A loop glutamate, with its negative charge, stands out among the mostly uncharged residues of this site on YfaE, a class I ribonucleotide reductase maintenance protein from an unclassified Pseudoalteromonas.

Target: MINIITSSKQHHSVKSKGTILESLEQGSVIHKSQCRAGICGYCKCKLKSGSVAYVTEPLGFMSSGEILPCISIANGNIEIES

Starting antibody Fv: VH: QVQLQQSRAELARPGASVKMSCKASGYGATKYALQWVKQRPGQALEWIGYIIPLVGYTKNNQKFKDKATLTADKSSSTAYMQLSSLTSDDSAVYYCARQHKLNYYWGQGTTLTVSS VL: DIVLTQSPAILSVTPGDSVSLSCRASQSISNVLHWYQQRSHESPRLLITYATKLISGIPSRFSGNGSGTDFTLNINSVETEDFGMYFCQQVFTFSWTFGGGTKLEIK

The two are predicted to dock like this:
Amino acid sequence: MINIITSSKQHHSVKSKGTILESLEQGSVIHKSQCRAGICGYCKCKLKSGSVAYVTEPLGFMSSGEILPCISIANGNIEIES
Amino acid sequence: QVQLQQSRAELARPGASVKMSCKASGYGATKYALQWVKQRPGQALEWIGYIIPLVGYTKNNQKFKDKATLTADKSSSTAYMQLSSLTSDDSAVYYCARQHKLNYYWGQGTTLTVSS
Amino acid sequence: DIVLTQSPAILSVTPGDSVSLSCRASQSISNVLHWYQQRSHESPRLLITYATKLISGIPSRFSGNGSGTDFTLNINSVETEDFGMYFCQQVFTFSWTFGGGTKLEIK
Repeated sequence: MINIITSSKQHHSVKSKGTILESLEQGSVIHKSQCRAGICGYCKCKLKSGSVAYVTEPLGFMSSGEILPCISIANGNIEIES
Repeated sequence: QVQLQQSRAELARPGASVKMSCKASGYGATKYALQWVKQRPGQALEWIGYIIPLVGYTKNNQKFKDKATLTADKSSSTAYMQLSSLTSDDSAVYYCARQHKLNYYWGQGTTLTVSS
Repeated sequence: DIVLTQSPAILSVTPGDSVSLSCRASQSISNVLHWYQQRSHESPRLLITYATKLISGIPSRFSGNGSGTDFTLNINSVETEDFGMYFCQQVFTFSWTFGGGTKLEIK
């Protein structure tokens, strides 16, 4: 499960299926995206708890604690800030 | 430093199955995709698919979905590929490969010979 | 599926010549194109990542350019150790595709 905290402090949960971005889309949670390939960094968000795996190593700009949903896969239950 | 150590060469008969391995070491050995690639003698490289050992997620080239089964043991950082229903077309060198930063690291290859 | 078409298939040159090898993608892959050298009976050796970035330890006579669909590997002043096969690779879709290769051989 992927748990999402929005800017308005609402909580959503979606099934983990494929990448985190794909999981959000399948759960009807809108998330920013652009290249969808880990290059531009536009999809980045904060990982609040848990860990992720990557299809490819991220090359887009990221700060500490950030992840790229377009190329990452949840490792079990995670929490992200959208 | 990333290192990929592949299992020894295999000789098999048509119709059999074989399972080969790729042991990864170094940074991020289980959390990044480990790729499998086929190369028949004198031919181009063909992508088979990948597995991410940490989460068991796989993606296969449609061409190989009924031929190759990808598994992993994350505790040993070892990925496996089983090839089934072998034919002479399966005779090839099989590589594992993995990205780390801007680089791609390749195993030494496992040669499979399928002969009657 | 993305198809990578390499040309020419064979390039015969004399050491000291400068050459360009072409790789064309069937659709845009941005800059996510890598170049490899493969000598007989060896694993592929990465030369260039992301169209233009030279891998550490690769001689500066190798360079790459292009983006979108048209990519070029350049070898300035070919040396005898440069003969062998050259492949392009795309990973833009995370389903890897390789070109058919260009054989660089001595004239």

Structures and binding changes alike come from computational prediction, not measurement. Numbering is sequential along each chain. HC and LC mark the antibody's heavy and light chains, and unprefixed residues belong to the target. Each design is compared with the template, the best sequence so far.

Initially, HC CDR1 hydrogen-bonds to the Y54 backbone, HC CDR2 and LC CDR3 surround V55, and HC CDR3 meets the glutamate, E57.

I read HC Y32D + HC A33Y + HC L102F + LC S30K as a large predicted loss. No reliable pose emerges, so the new contacts are unknown. Plausibly, aspartate is repelled by E57, which HC Y32 lay against, or tyrosine crowds the backbone bond from HC A33 to Y54.

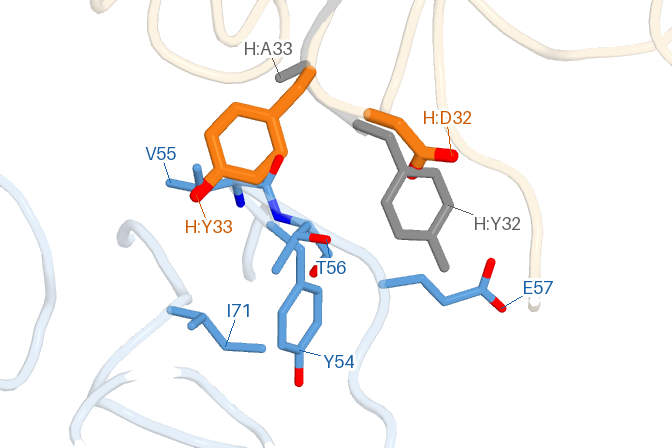
HC Y32D and HC A33Y overlaid on the earlier pose near Y54, V55 and E57, with old side chains gray, new ones orange and target residues blue. The close-ups each come from a single predicted structure, whose polar contacts are dashed; the discussion ignores those that don't recur across predictions.

With HC I52M + HC K101R in place, expected affinity is lower. Methionine spreads from V55 to A53, Y54 and I73, but HC A33 loses its bond to Y54 and HC 101 its bond to E57. Extra packing seemingly cannot repay those hydrogen bonds.

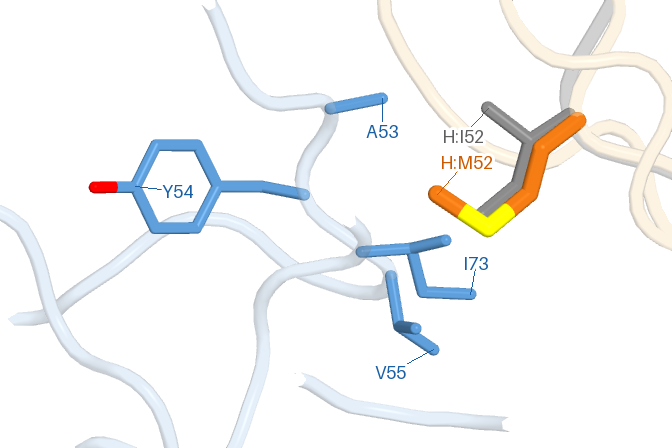
HC I52M with A53, Y54, V55 and I73.

For HC L34I + HC K101R, modelled binding stays about level. HC 34 makes no lasting contact either way, and HC 101 binds E57 through its backbone, which arginine supplies as well as lysine.

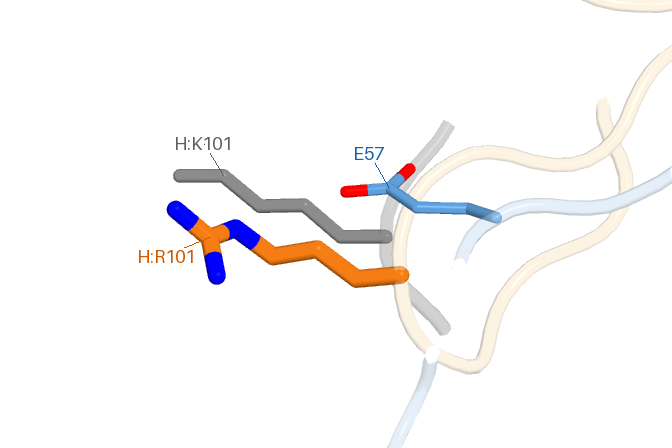
HC K101R beside E57.

Following HC Y32R + HC I52Y, the target is predicted to be bound far worse. The complex cannot be placed reliably. The ring against Y54 and E57 is gone and a bulkier residue replaces the isoleucine at V55; either could be responsible.

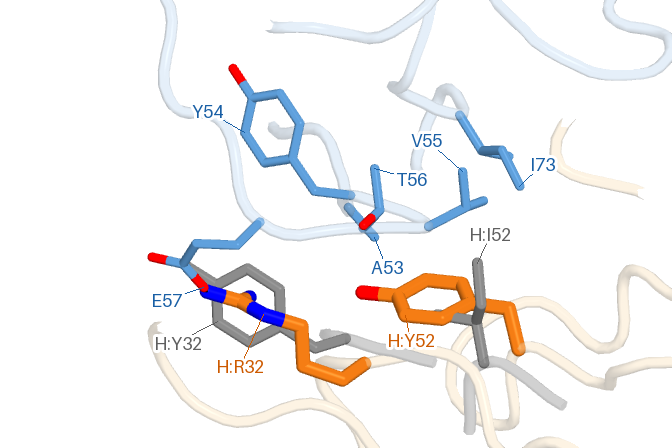
HC I52Y and HC Y32R near Y54, V55, E57 and I73.

The next design is HC Y32H + LC F94H, and the computed outcome is little change. HC H32 only grazes the stretch around E57. In CDR3, LC H94 gives up A37 and T56 but keeps V55 and I71 and hydrogen-bonds to the R36 and C70 backbones. Gains and losses may cancel.

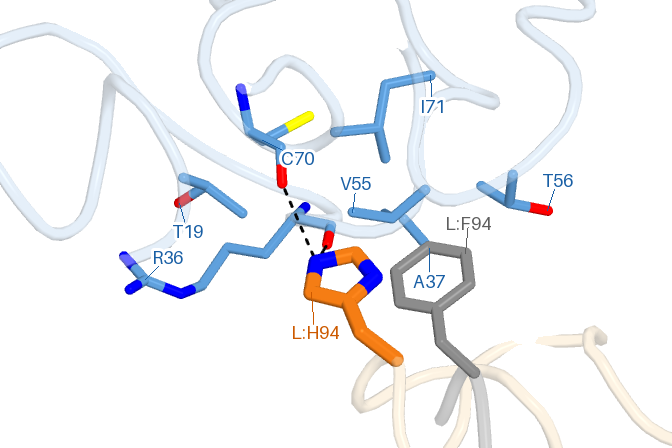
LC F94H among R36, V55, C70 and I71.

HC K31R + HC Y50K comes out as a predicted loss. HC R31 keeps the backbone bond to Y54 but leaves A53, while HC K50 hardly reaches V55. A charged chain is probably a poor substitute for a ring beside that valine.

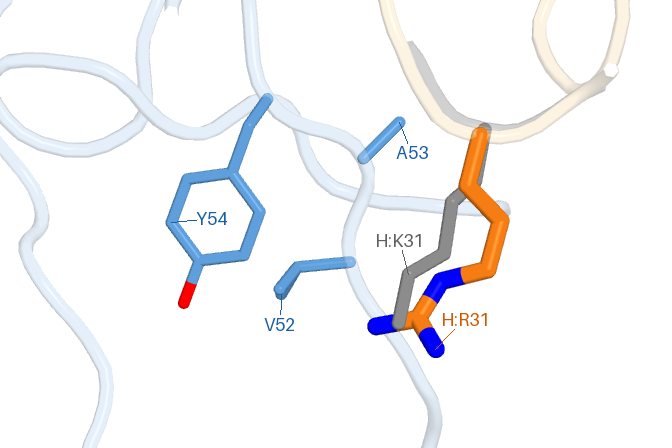
HC K31R by A53 and Y54.

Once HC Y32W + HC Y57H + HC K101R + LC Y50N enters the sequence, expected affinity falls. Tryptophan adds contact with T56, but HC H57 loses G18 and LC N50 lets go of L59. Shrinking those two tyrosines may cost more than tryptophan brings.

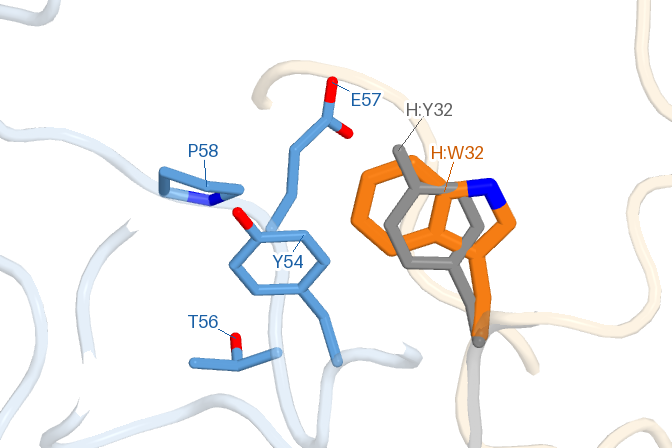
HC Y32W against Y54, T56 and E57.

For HC H100R + LC F94H, modelled binding improves. HC H100 merely brushed E57, whereas the longer, positive arginine lies along it and forms a salt bridge. LC H94 again bonds to the C70 backbone. Since that histidine brought no net gain in its earlier pairing, the salt bridge is the likelier cause. This becomes the template.

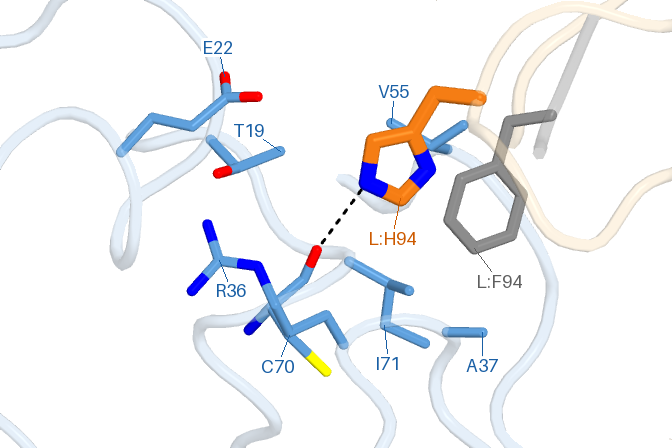
LC F94H with V55, C70 and I71.

After HC Y27F + HC T58S + HC Q99R + HC K101R, the target is predicted to be bound better. HC R99 preserves glutamine's hydrogen bonds to T56 and the E57 backbone and also reaches L59. HC F27 skims E57, HC S58 stays clear of the target, and HC R101 keeps its backbone bond. More positive charge near E57 may help, though no substitution is isolated. All four are carried forward.

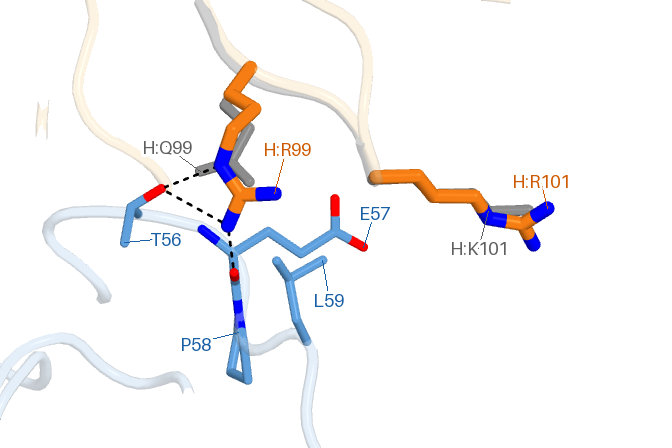
HC Q99R and HC K101R near T56, E57 and L59.

Next comes HC R101Y + HC L102I, with a computed decline. Tyrosine retains the bond to E57 and meets L59, but the branched isoleucine largely withdraws from L59. Either that looser fit or the charge lost near E57 could explain it.

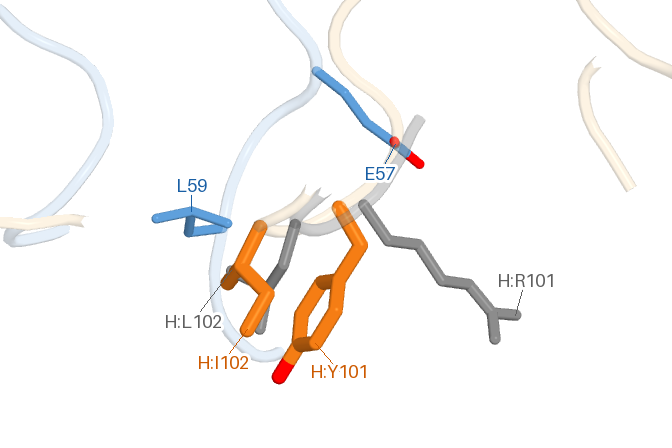
HC R101Y and HC L102I by E57 and L59.

I read HC L54R + LC V32L as roughly neutral in the prediction. HC R54 abandons N75, while LC L32 finds R36. HC CDR1 loses its backbone bonds to Y54 but gains packing at V55, E57 and P58, apparently an even trade.

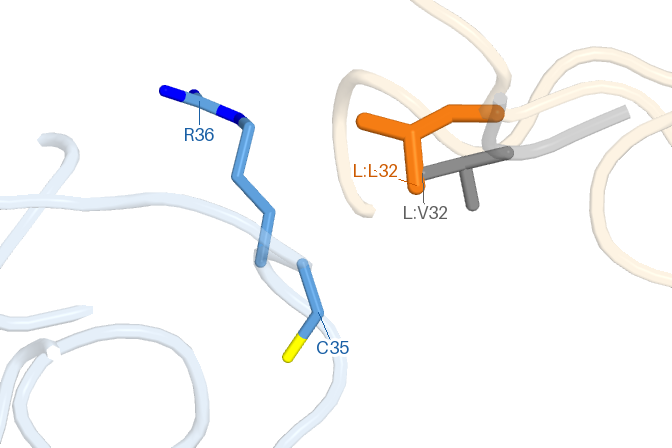
LC V32L near C35 and R36, with the old binder overlaid on the new pose.

With HC I52L + LC H94Y, expected affinity is much lower. Leucine shifts from V55 to A53, Y54 and I73, and tyrosine touches V55 and bonds to the C70 backbone. These contacts do not explain so large a drop.

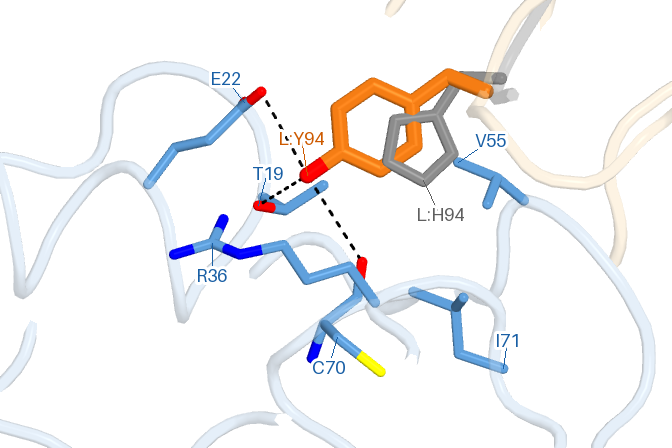
LC H94Y among R36, V55, C70 and I71.

For HC Y32T + HC R99F, modelled binding deteriorates. Threonine is too short to cover Y54, T56 and E57 as tyrosine did. Phenylalanine still touches E57 but cannot make arginine's hydrogen bonds to it and T56. Both losses probably matter.

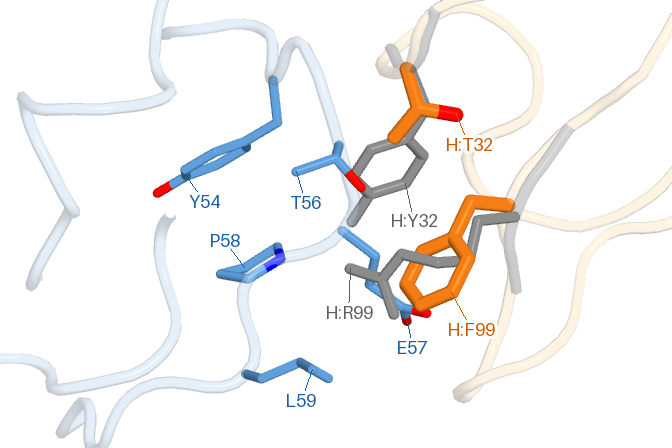
HC R99F and HC Y32T along Y54, T56 and E57.

Following HC F27G + HC R101H, the target is predicted to be bound less well. Glycine drops a faint contact with E57, while histidine keeps the backbone bond. A floppier CDR1 may be at fault, or, as with tyrosine at HC 101, reduced positive charge.

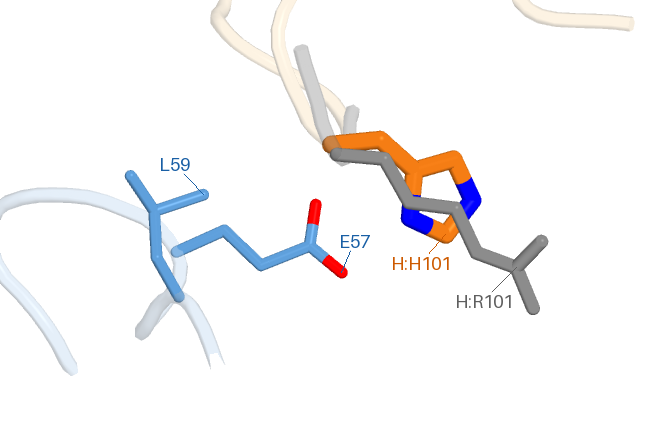
HC R101H near E57 and L59.

The design HC I52Q + LC T93D yields a computed improvement. Glutamine trades V55 for Y54 and I73, and its amide hydrogen-bonds to the Y54 backbone. HC CDR1 releases that backbone, with HC A33 now bonding to V55. Where LC T93 made no lasting contact, aspartate forms a salt bridge with R36, despite nearby negative E22 and E25. Either new polar link could drive the gain, and both substitutions join the template.

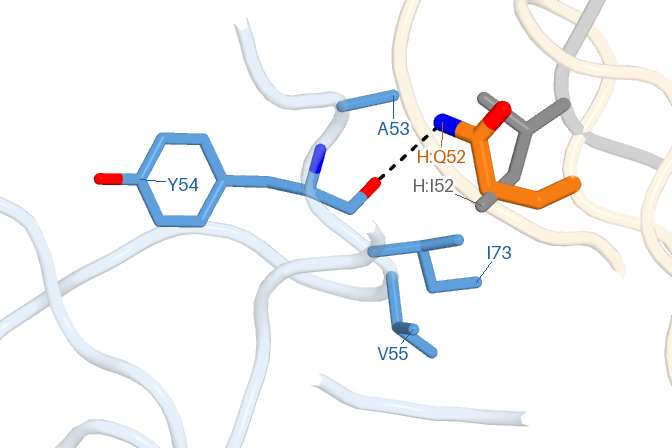
HC I52Q with Y54, V55 and I73.

HC Q52F + HC L54Y + HC V55R + LC H94L amounts to a large predicted loss. HC Y54 gains a hydrogen bond to N75, but HC R55 leaves the patch of A53, I73 and N75. The nonpolar HC F52 and LC L94 forfeit the bonds to the Y54 and C70 backbones, which likely contributes.

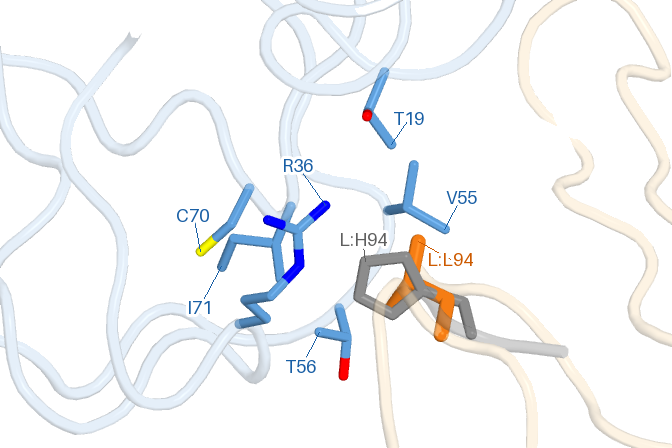
LC H94L near V55, T56 and C70.

Once HC Q52A + HC R100K is introduced, expected affinity drops sharply. Alanine loses Y54 and scarcely reaches I73, and HC CDR1 returns to its earlier backbone pairing. Lysine, though positive, makes no salt bridge with E57, suggesting that arginine's reach and shape matter too.

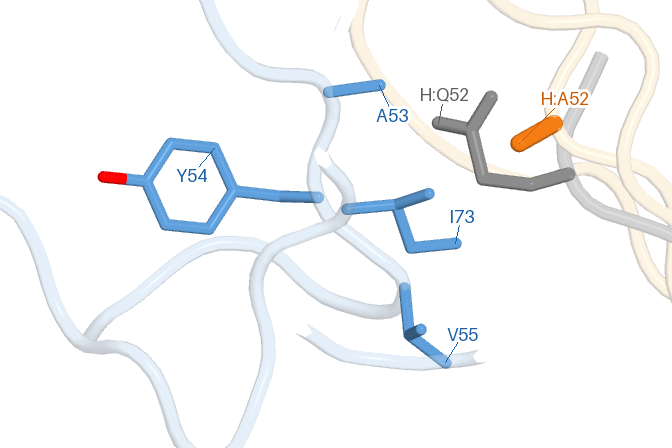
HC Q52A by Y54 and I73.

For HC Y32F + HC V55Y + HC K59R + LC H94M, modelled binding deteriorates greatly. HC F32 keeps tyrosine's contacts, and HC R59 keeps lysine's salt bridge with E22. HC Y55 trades I73 for V52, bonding to its backbone, while LC M94 loses the bond to C70. These last two substitutions are the likelier culprits.

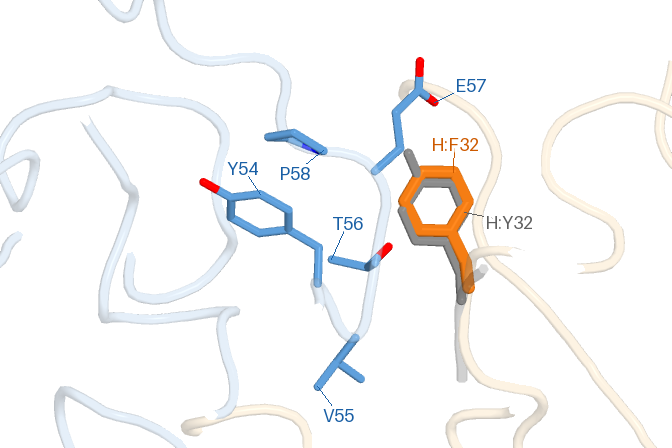
HC Y32F along Y54, V55, T56, E57 and P58.

The best design carries HC Y27F + HC I52Q + HC T58S + HC Q99R + HC H100R + HC K101R + LC T93D + LC F94H. It has a confidently modelled interface and is predicted to bind far better than the starting antibody.

Final sequence: VH: QVQLQQSRAELARPGASVKMSCKASGFGATKYALQWVKQRPGQALEWIGYIQPLVGYSKNNQKFKDKATLTADKSSSTAYMQLSSLTSDDSAVYYCARRRRLNYYWGQGTTLTVSS VL: DIVLTQSPAILSVTPGDSVSLSCRASQSISNVLHWYQQRSHESPRLLITYATKLISGIPSRFSGNGSGTDFTLNINSVETEDFGMYFCQQVFDHSWTFGGGTKLEIK

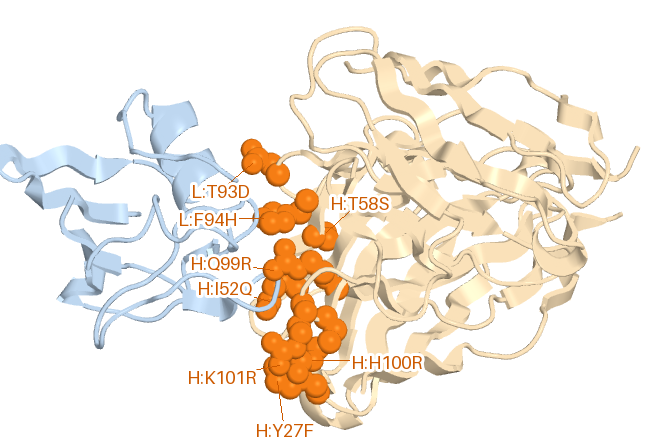
The final complex, with the target pale blue, the binder pale orange and substituted side chains as orange spheres.

The predictions favor a binder that grips the target from Y54 to E57, though the grouped substitutions leave individual credit uncertain. Around E57 they favor arginines: HC R100 for the salt bridge, HC R99 for hydrogen bonds to T56 and the E57 backbone, and HC R101, which binds through its own backbone. Exposed target backbone suits polar side chains, with HC Q52 at Y54 and LC H94 at C70, while LC D93 answers the charge of R36. Nonpolar cover comes from tyrosines at HC 32, HC 50, HC 57 and LC 50, and a compact valine at HC 55.

They disfavor designs with small or charged residues at HC 32, bulk at HC 33 or HC 55, less positive charge in HC CDR3, or nonpolar replacements for HC Q52 and LC H94. On this target, added packing tends not to make up for a lost hydrogen bond.